A protein surface that mixes acidic side chains with nonpolar and aromatic ones poses a double problem: a partner must cover the greasy parts while compensating every charge it takes out of water. The site considered here, on a Rho guanine nucleotide exchange factor from Clostridiaceae, is such a surface, and the binder is a nanobody. All structures and binding outcomes described here come from computation, not from measurement.

The target, possibly one domain of the full protein: MKKDVIISIRGKQELGDPEADVIELTTAGRFYRRGRAYYVSYEESEMTGLLGTRTTLKVQPDTVSVIRTGLSPSQLVFERGKRHVTLYHTEYGSMEVAVSTERIEHALTDEGGTIEVRYAIEIDHVHAGINELSVSVRDA

The starting nanobody: QVQLVESGGGLVQVGGSLRLSCVVSGSISIFYNVGWYRQAPGKRREMVADINRDIGRIYAGSVKGRFTISRDNAKKTSYLQMNNVKPEDTGVYYCRLKRSRSYWGQGTQVTVSS

Predicted structure:
């Protein structure tokens, strides 16, 4: 199964902080299944600041991966109850980012559905906050 | 046609506070990847604070715990709250919006005096 979808993404950063930000995006994309994994994929845009980059969410039973390819490559791995460390590159330098996943819930079928992730972020071994990522997938 | 205008700079005493504002104009409906940079005399421009899409707010080590970046999407405005300022915070502060390229403001001078 592979089809065109509308993807709605909501990111809440640094939960409980009144200066924290909410990031919202609705975009067209692709939704497909391979084996036990679902894939939600879309092109980034000038408005997101990642023009020339494709973002793919790989959804497995205990793992959600956010994979970026193209001009701004990166990968974040959310694994239930686990801590993942990556070297995150920016235009002002690289930093060690650790993601400790508190909760993953997803309810995807070939018709679409939802993904919810709550996770803690560390930057260079210093706690930076608790974030949430919410994704919905529906027919175009 | 994206334009950035900083304001709120000026003279501030050591240990004092100052709030910088950056108003973004033009045709934008989503307001991502805003940041603040500074340049001291004789030094290179450096990142002070950034709102990163994946991580959240990121700060230079020299300002962490003292400065706070925020934004108001309805007003298309970014803020830098500067608390407990130090002499080394003196410089020209620039706001930045990253889209397909970076857009910069003209800068606003901050001078910290004893």
């Amino acid at each position: 199964m592979k089809k065109d979808v509308i993807i709605s993404i909501r990111g809440k950063q640094e939960l409980g902080d009144p200066e924290a930000d909410v990031i919202e995006l609705t975009t067209a994309g692709r939704f497909y299944r391979r084996g036990r994994a679902y894939y939600v994929s879309y092109e980034e845009s000038e408005m997101t600041g990642l023009l020339g980059t494709r973002t793919t969410l790989k959804v497995q039973p205990d793992t959600v991966s956010v994979i970026r390819t193209g001009l701004s490559p990166s990968q974040l791995v959310f694994e239930r109850g686990k801590r993942h460390v990556t070297l995150y590159h920016t235009e002002y330098g690289s930093m060690e980012v650790a993601v400790s996943t508190e909760r993953i819930e997803h309810a995807l079928t070939d018709e679409g559905g939802t993904i919810e992730v709550r996770y803690a972020i560390e930057i260079d071994h210093v706690h930076a906050g608790i974030n949430e990522l919410s994704v919905s997938v529906r027919d175009a | 046609q994206v334009q950035l205008v900083e304001s709120g700079g000026g003279l501030v005493q050591v240990g004092g506070s100052l709030r910088l504002s950056c108003v973004v104009s033009g045709s934008i409906s989503i307001f991502y990847n805003v940041g603040w940079y500074r340049q001291a005399p004789g030094k290179r421009r450096e990142m002070v604070a950034d709102i990163n899409r994946d991580i959240g707010r990121i700060y230079a080590g020299s300002v962490k715990g003292r400065f706070t970046i925020s934004r108001d999407n309805a007003k298309k405005t970014s803020y830098l709250q500067m608390n407990n300022v130090k002499p080394e915070d003196t410089g020209v502060y620039y706001c930045r919006l990253k889209r397909s390229r970076s857009y910069w403001g003209q800068g606003t001078q901050v001078t910290v005096s004893s």

Numbering is sequential along each chain and follows no antibody scheme. At the start, the binder's CDR2 loop lies against the target's strands, while CDR1 and CDR3 reach a neighbouring helix. Each variant is made from the running best, initially this nanobody, and compared with it.

I55N, in CDR2, is predicted to be harmful. The binder's Ile55 rests against the target's Tyr88, Val97 and Ile123 and makes a backbone hydrogen bond to Asn131. Asparagine trades these for a backbone bond to target Gln13, and the pose shifts. A polar amide is probably a poor match for this nonpolar patch.

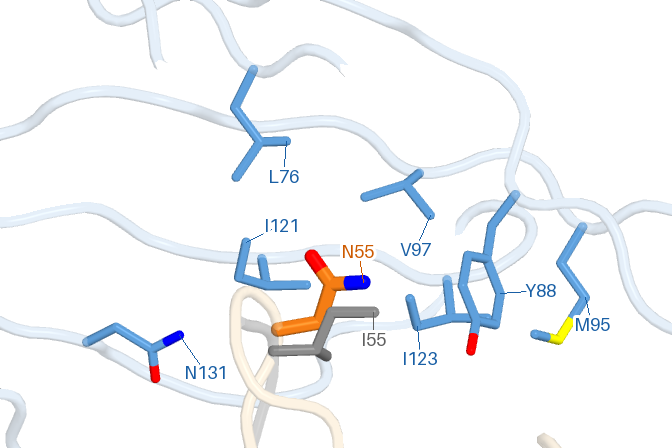
I55N beside target Tyr88, Val97 and Ile123, with the old side chain gray, the new one orange and target residues blue. Dashes in these pictures mark polar contacts in a single prediction; the discussion ignores those that don't recur across predictions.

R99Y, in CDR3, is predicted to be harmless but no improvement, so it is not kept. Arginine lies against the target's Glu46 and Met47, whereas tyrosine touches only Glu46. Despite the nearby carboxylate, a positive charge seems dispensable here.

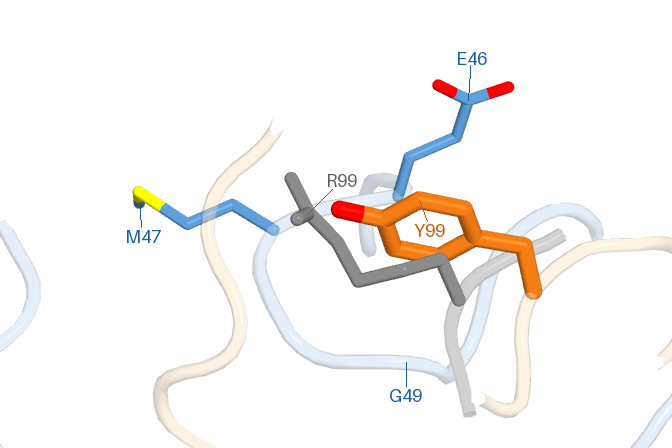
R99Y with target Glu46 and Met47.

The prediction for N52P, in CDR2, is that it does harm. The binder's Asn52 makes a backbone hydrogen bond to target Gln13; proline instead leans on target Tyr88. The pose moves, and binder Arg53 also loses its backbone bond to Gln13. Proline's constrained ring may distort the loop.

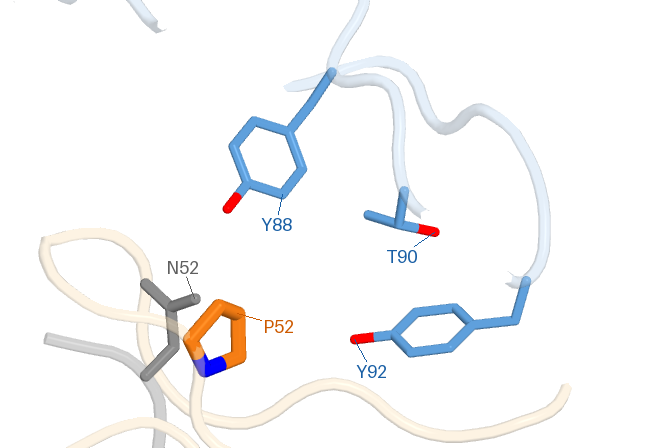
N52P near target Tyr88, Thr90 and Tyr92.

R57N, also in CDR2, is predicted to be harmful. The arginine forms salt bridges with the target's Glu14 and Asp17 and a backbone hydrogen bond to Glu14. Asparagine, shorter and neutral, is left touching target Leu15. Lost charge pairing is a likely cause.

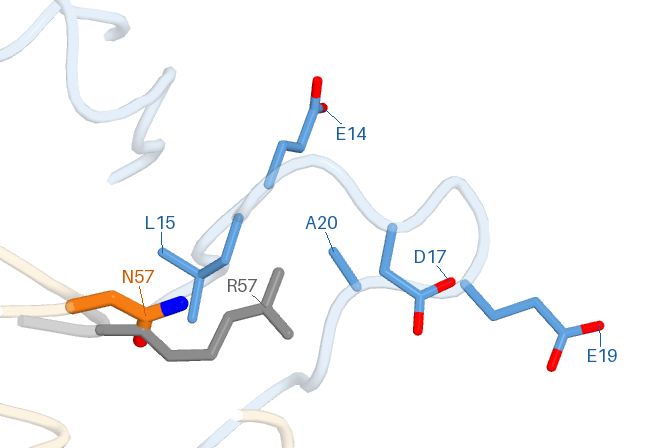
R57N among target Glu14, Leu15 and Asp17.

In CDR1, Y32L is predicted to be harmless, and the running best stands. Leucine contacts the target's Ile23 and Thr48 just as tyrosine does, which suggests that neither the ring nor its hydroxyl is required.

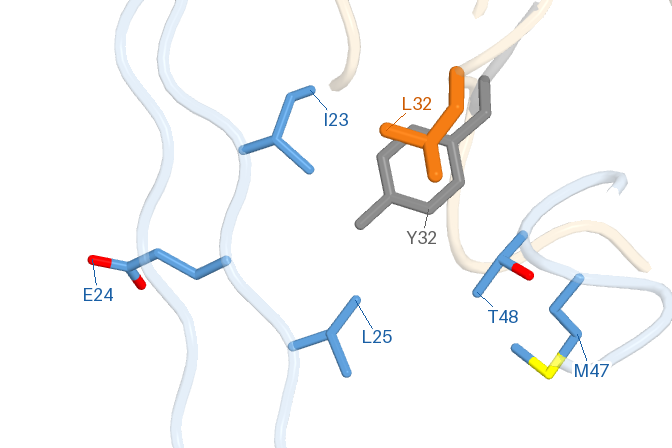
Y32L beside target Ile23 and Thr48.

G56T, in CDR2, is predicted to be harmful. Glycine only grazes the target's Gln13 and Glu14. Threonine reaches target Ala128, but binder Arg57 loses its backbone bond to Glu14, and binder Asp54 its hydrogen bond to target Tyr88. The branched side chain appears to unsettle its neighbours.

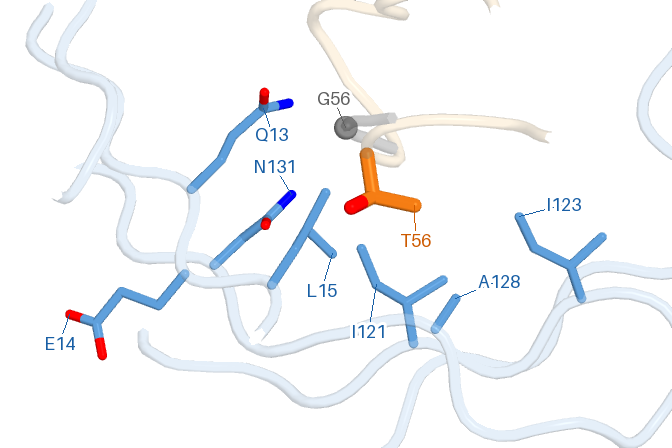
G56T with target Gln13, Glu14 and Ala128.

Harm is also predicted for G56Q. Glutamine hydrogen-bonds to the backbone of the target's Lys12 and Gln13, yet the binder's Asn52, Arg53 and Arg57 all lose backbone bonds to the target. Glycine may matter because it takes little room and permits backbone angles that other residues resist.

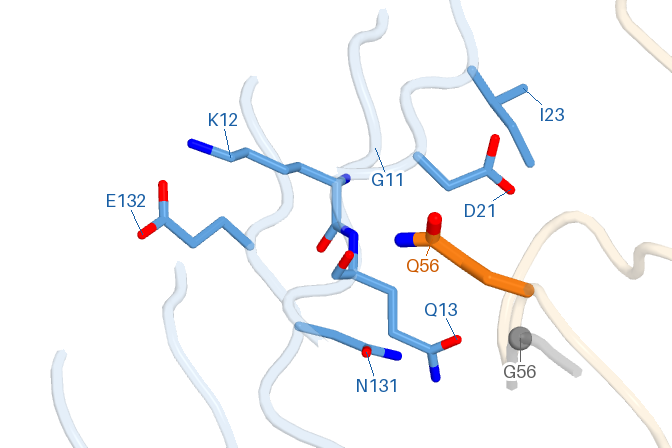
G56Q next to target Lys12 and Gln13.

R99Q is predicted to be harmless, with no gain to carry forward. Glutamine keeps the contact with target Glu46 and gives up Met47. Like tyrosine, it removes the charge at no evident cost.

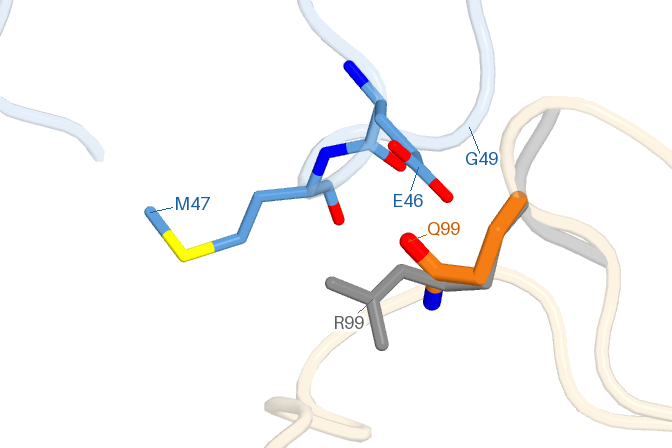
R99Q near target Glu46 and Met47.

N52Y is predicted to be a harmful change. The ring finds the target's Thr90 and Met95 in place of the backbone bond to Gln13, but the binder sits differently, and its Arg53 loses polar links to target Gln13, Tyr42 and Glu44. Accommodating a bulky, rigid group seems to cost more than the new packing returns.

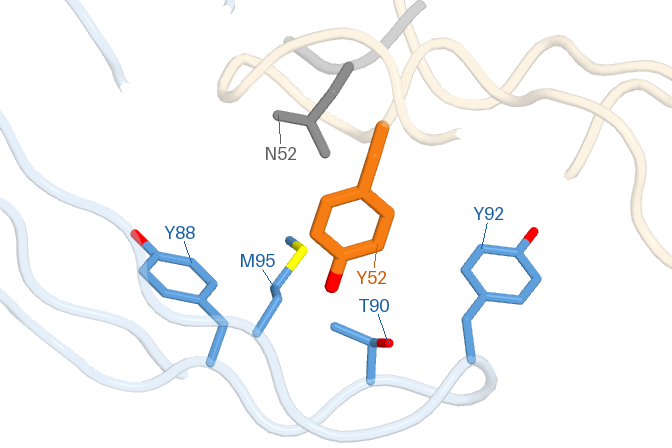
N52Y with target Tyr88, Thr90 and Met95.

For I28V, in CDR1, the predicted effect is neutral, and the running best is unchanged. Isoleucine only brushes target Met47, and valine has no lasting contact, so there is apparently little to lose by trimming it.

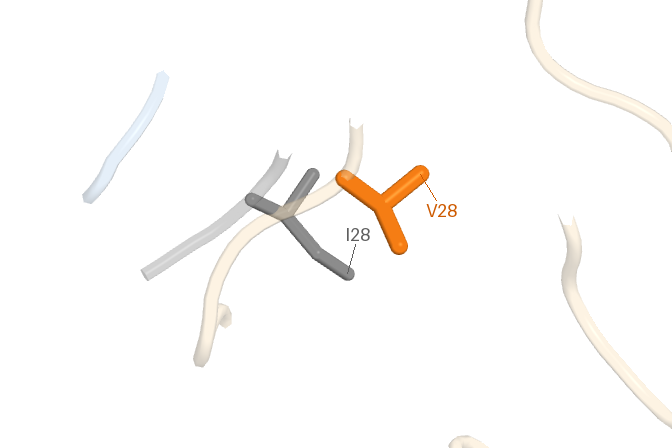
I28V, with no target residue close enough to be drawn.

R99K is predicted to be harmless and is not adopted. Lysine retains the charge and the contact with target Glu46, though not with Met47. Aromatic, neutral polar and basic side chains thus fare alike at this position.

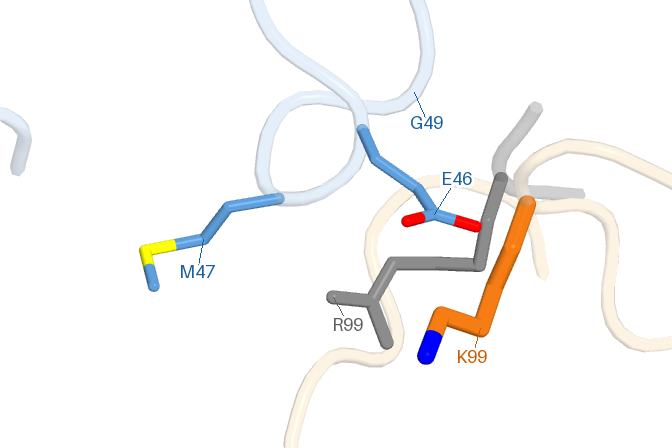
R99K beside target Glu46 and Met47.

Y32S, too, is predicted to be harmless, without displacing the running best. Serine scarcely reaches the target's Ile23 and loses Thr48. Since most of the side chain can go, its packing probably contributes little.

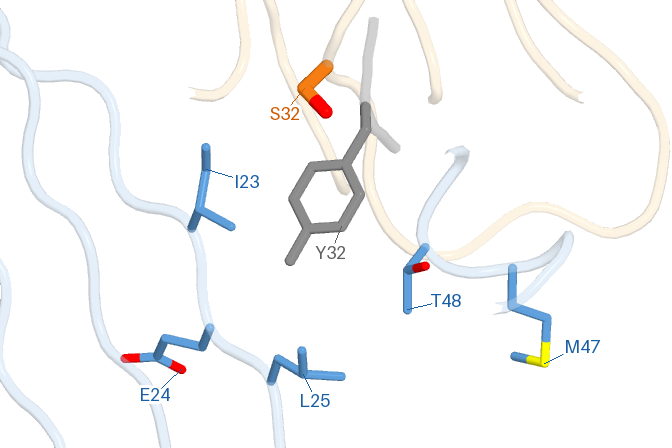
Y32S near target Ile23 and Thr48.

N52R is predicted to be helpful and becomes the running best. Arginine gives up the backbone bond to target Gln13, but hydrogen-bonds to the target's Tyr88, lies along Thr90 and forms a salt bridge with Glu91. Other contacts rearrange, with binder Ile55 exchanging target Ile123 for Ile121 and losing its bond to Asn131.

Proline and tyrosine also forfeit the Gln13 bond, so that loss alone cannot account for their outcomes. The likely distinction is that a long, flexible cation can reach a carboxylate without displacing the binder.

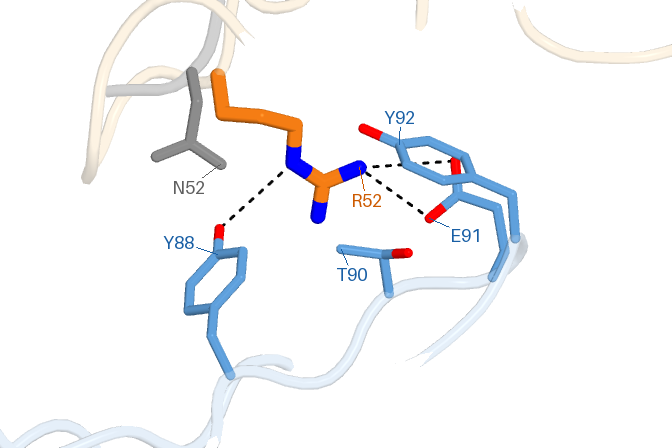
N52R with target Tyr88, Thr90 and Glu91.

Added to N52R, the CDR2 change D54F is predicted to be helpful, and the running best now carries both. Aspartate touches and hydrogen-bonds to target Tyr88; its original salt bridge with target Arg68 is already absent in this background. Phenylalanine settles among the target's Ile9, Val66, Arg68 and Leu133, with backbone hydrogen bonds to Tyr119 and Asn131. The gain plausibly comes from burying a ring against aliphatic side chains, which a carboxylate could approach only at a high cost in lost hydration.

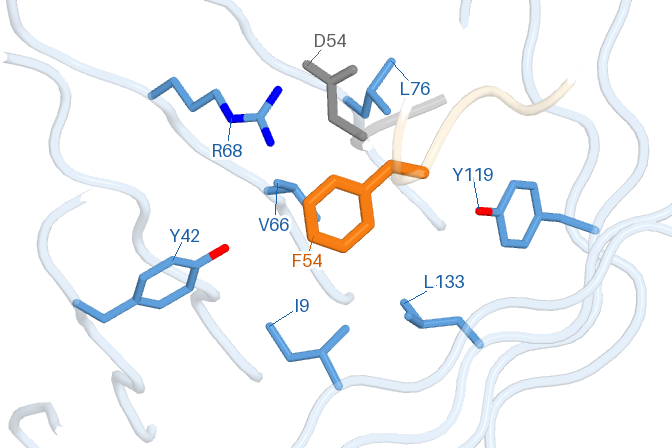
D54F among target Ile9, Val66, Arg68 and Leu133, with the old binder laid onto the new pose.

G56H is predicted to be very harmful. In the running best, glycine makes only glancing contact with the target's Gln13 and Asn131. The variant cannot be placed reliably on the target, so no new contacts explain the result, although it agrees with the apparent intolerance of side chains here.

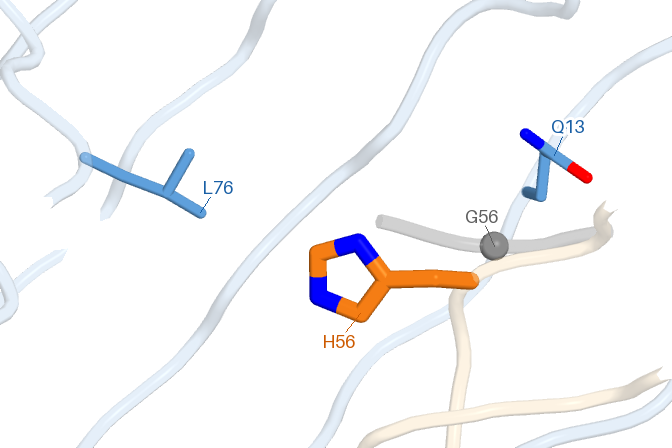
G56H near target Gln13 and Leu76, with the variant laid onto the earlier design's pose.

Severe harm is predicted for I55F, and the running best stays. Phenylalanine touches the target's Leu76, Tyr88 and Val97, as isoleucine does, but loses the backbone bond to Asn131. Binder Arg52 also parts from target Thr90, and binder Ile51 from target Ile23. These differences hardly explain so large an effect; the ring may be too big, or badly shaped, for the space.

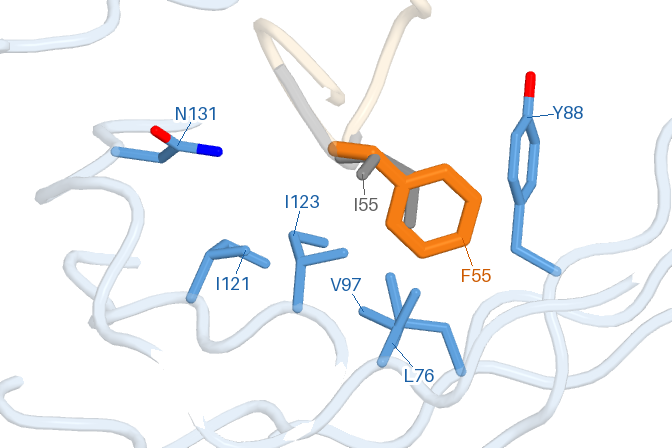
I55F with target Leu76, Tyr88, Val97 and Asn131.

The overall best design is N52R+D54F, which is predicted to be far better than the start and has a confidently modelled interface.

Its sequence: QVQLVESGGGLVQVGGSLRLSCVVSGSISIFYNVGWYRQAPGKRREMVADIRRFIGRIYAGSVKGRFTISRDNAKKTSYLQMNNVKPEDTGVYYCRLKRSRSYWGQGTQVTVSS

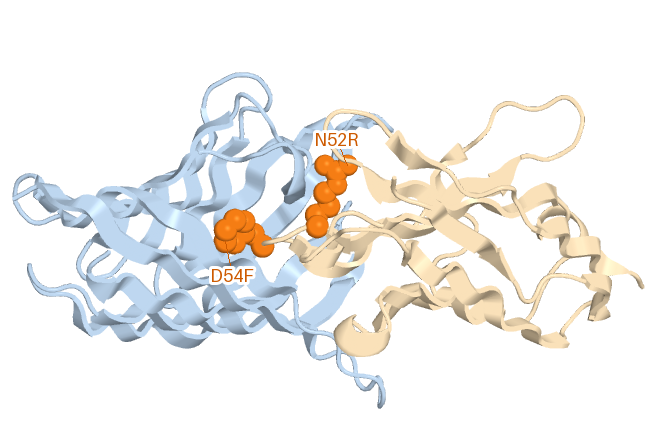
The final complex, with the target pale blue, the binder pale orange and the side chains changed by N52R+D54F as orange spheres.

The predictions favor a binder that engages this target chiefly through CDR2. At binder position 52 they favor a long, flexible cation that reaches target Glu91, and at 54 an aromatic ring against the target's Ile9, Val66 and Leu133. Position 55 does best with isoleucine, lying against target Leu76, Tyr88 and Val97, and position 56 with glycine. At 57, arginine is preferred to asparagine and pairs with target carboxylates: Glu14 and Asp17 at the start, Asp21 in the final design. The binder's Arg53 and Arg96 also form salt bridges, with target Glu44 and Glu91 respectively, though no variant tests their worth.

Binder positions 28, 32 and 99 accept the changes tried without predicted benefit. What the predictions disfavor lies within CDR2: proline or tyrosine at 52, a polar amide or a larger ring at 55, an added side chain at 56, and a short neutral residue at 57. A new contact appears worthwhile here when its chemistry suits the local surface and the rest of the loop can stay seated.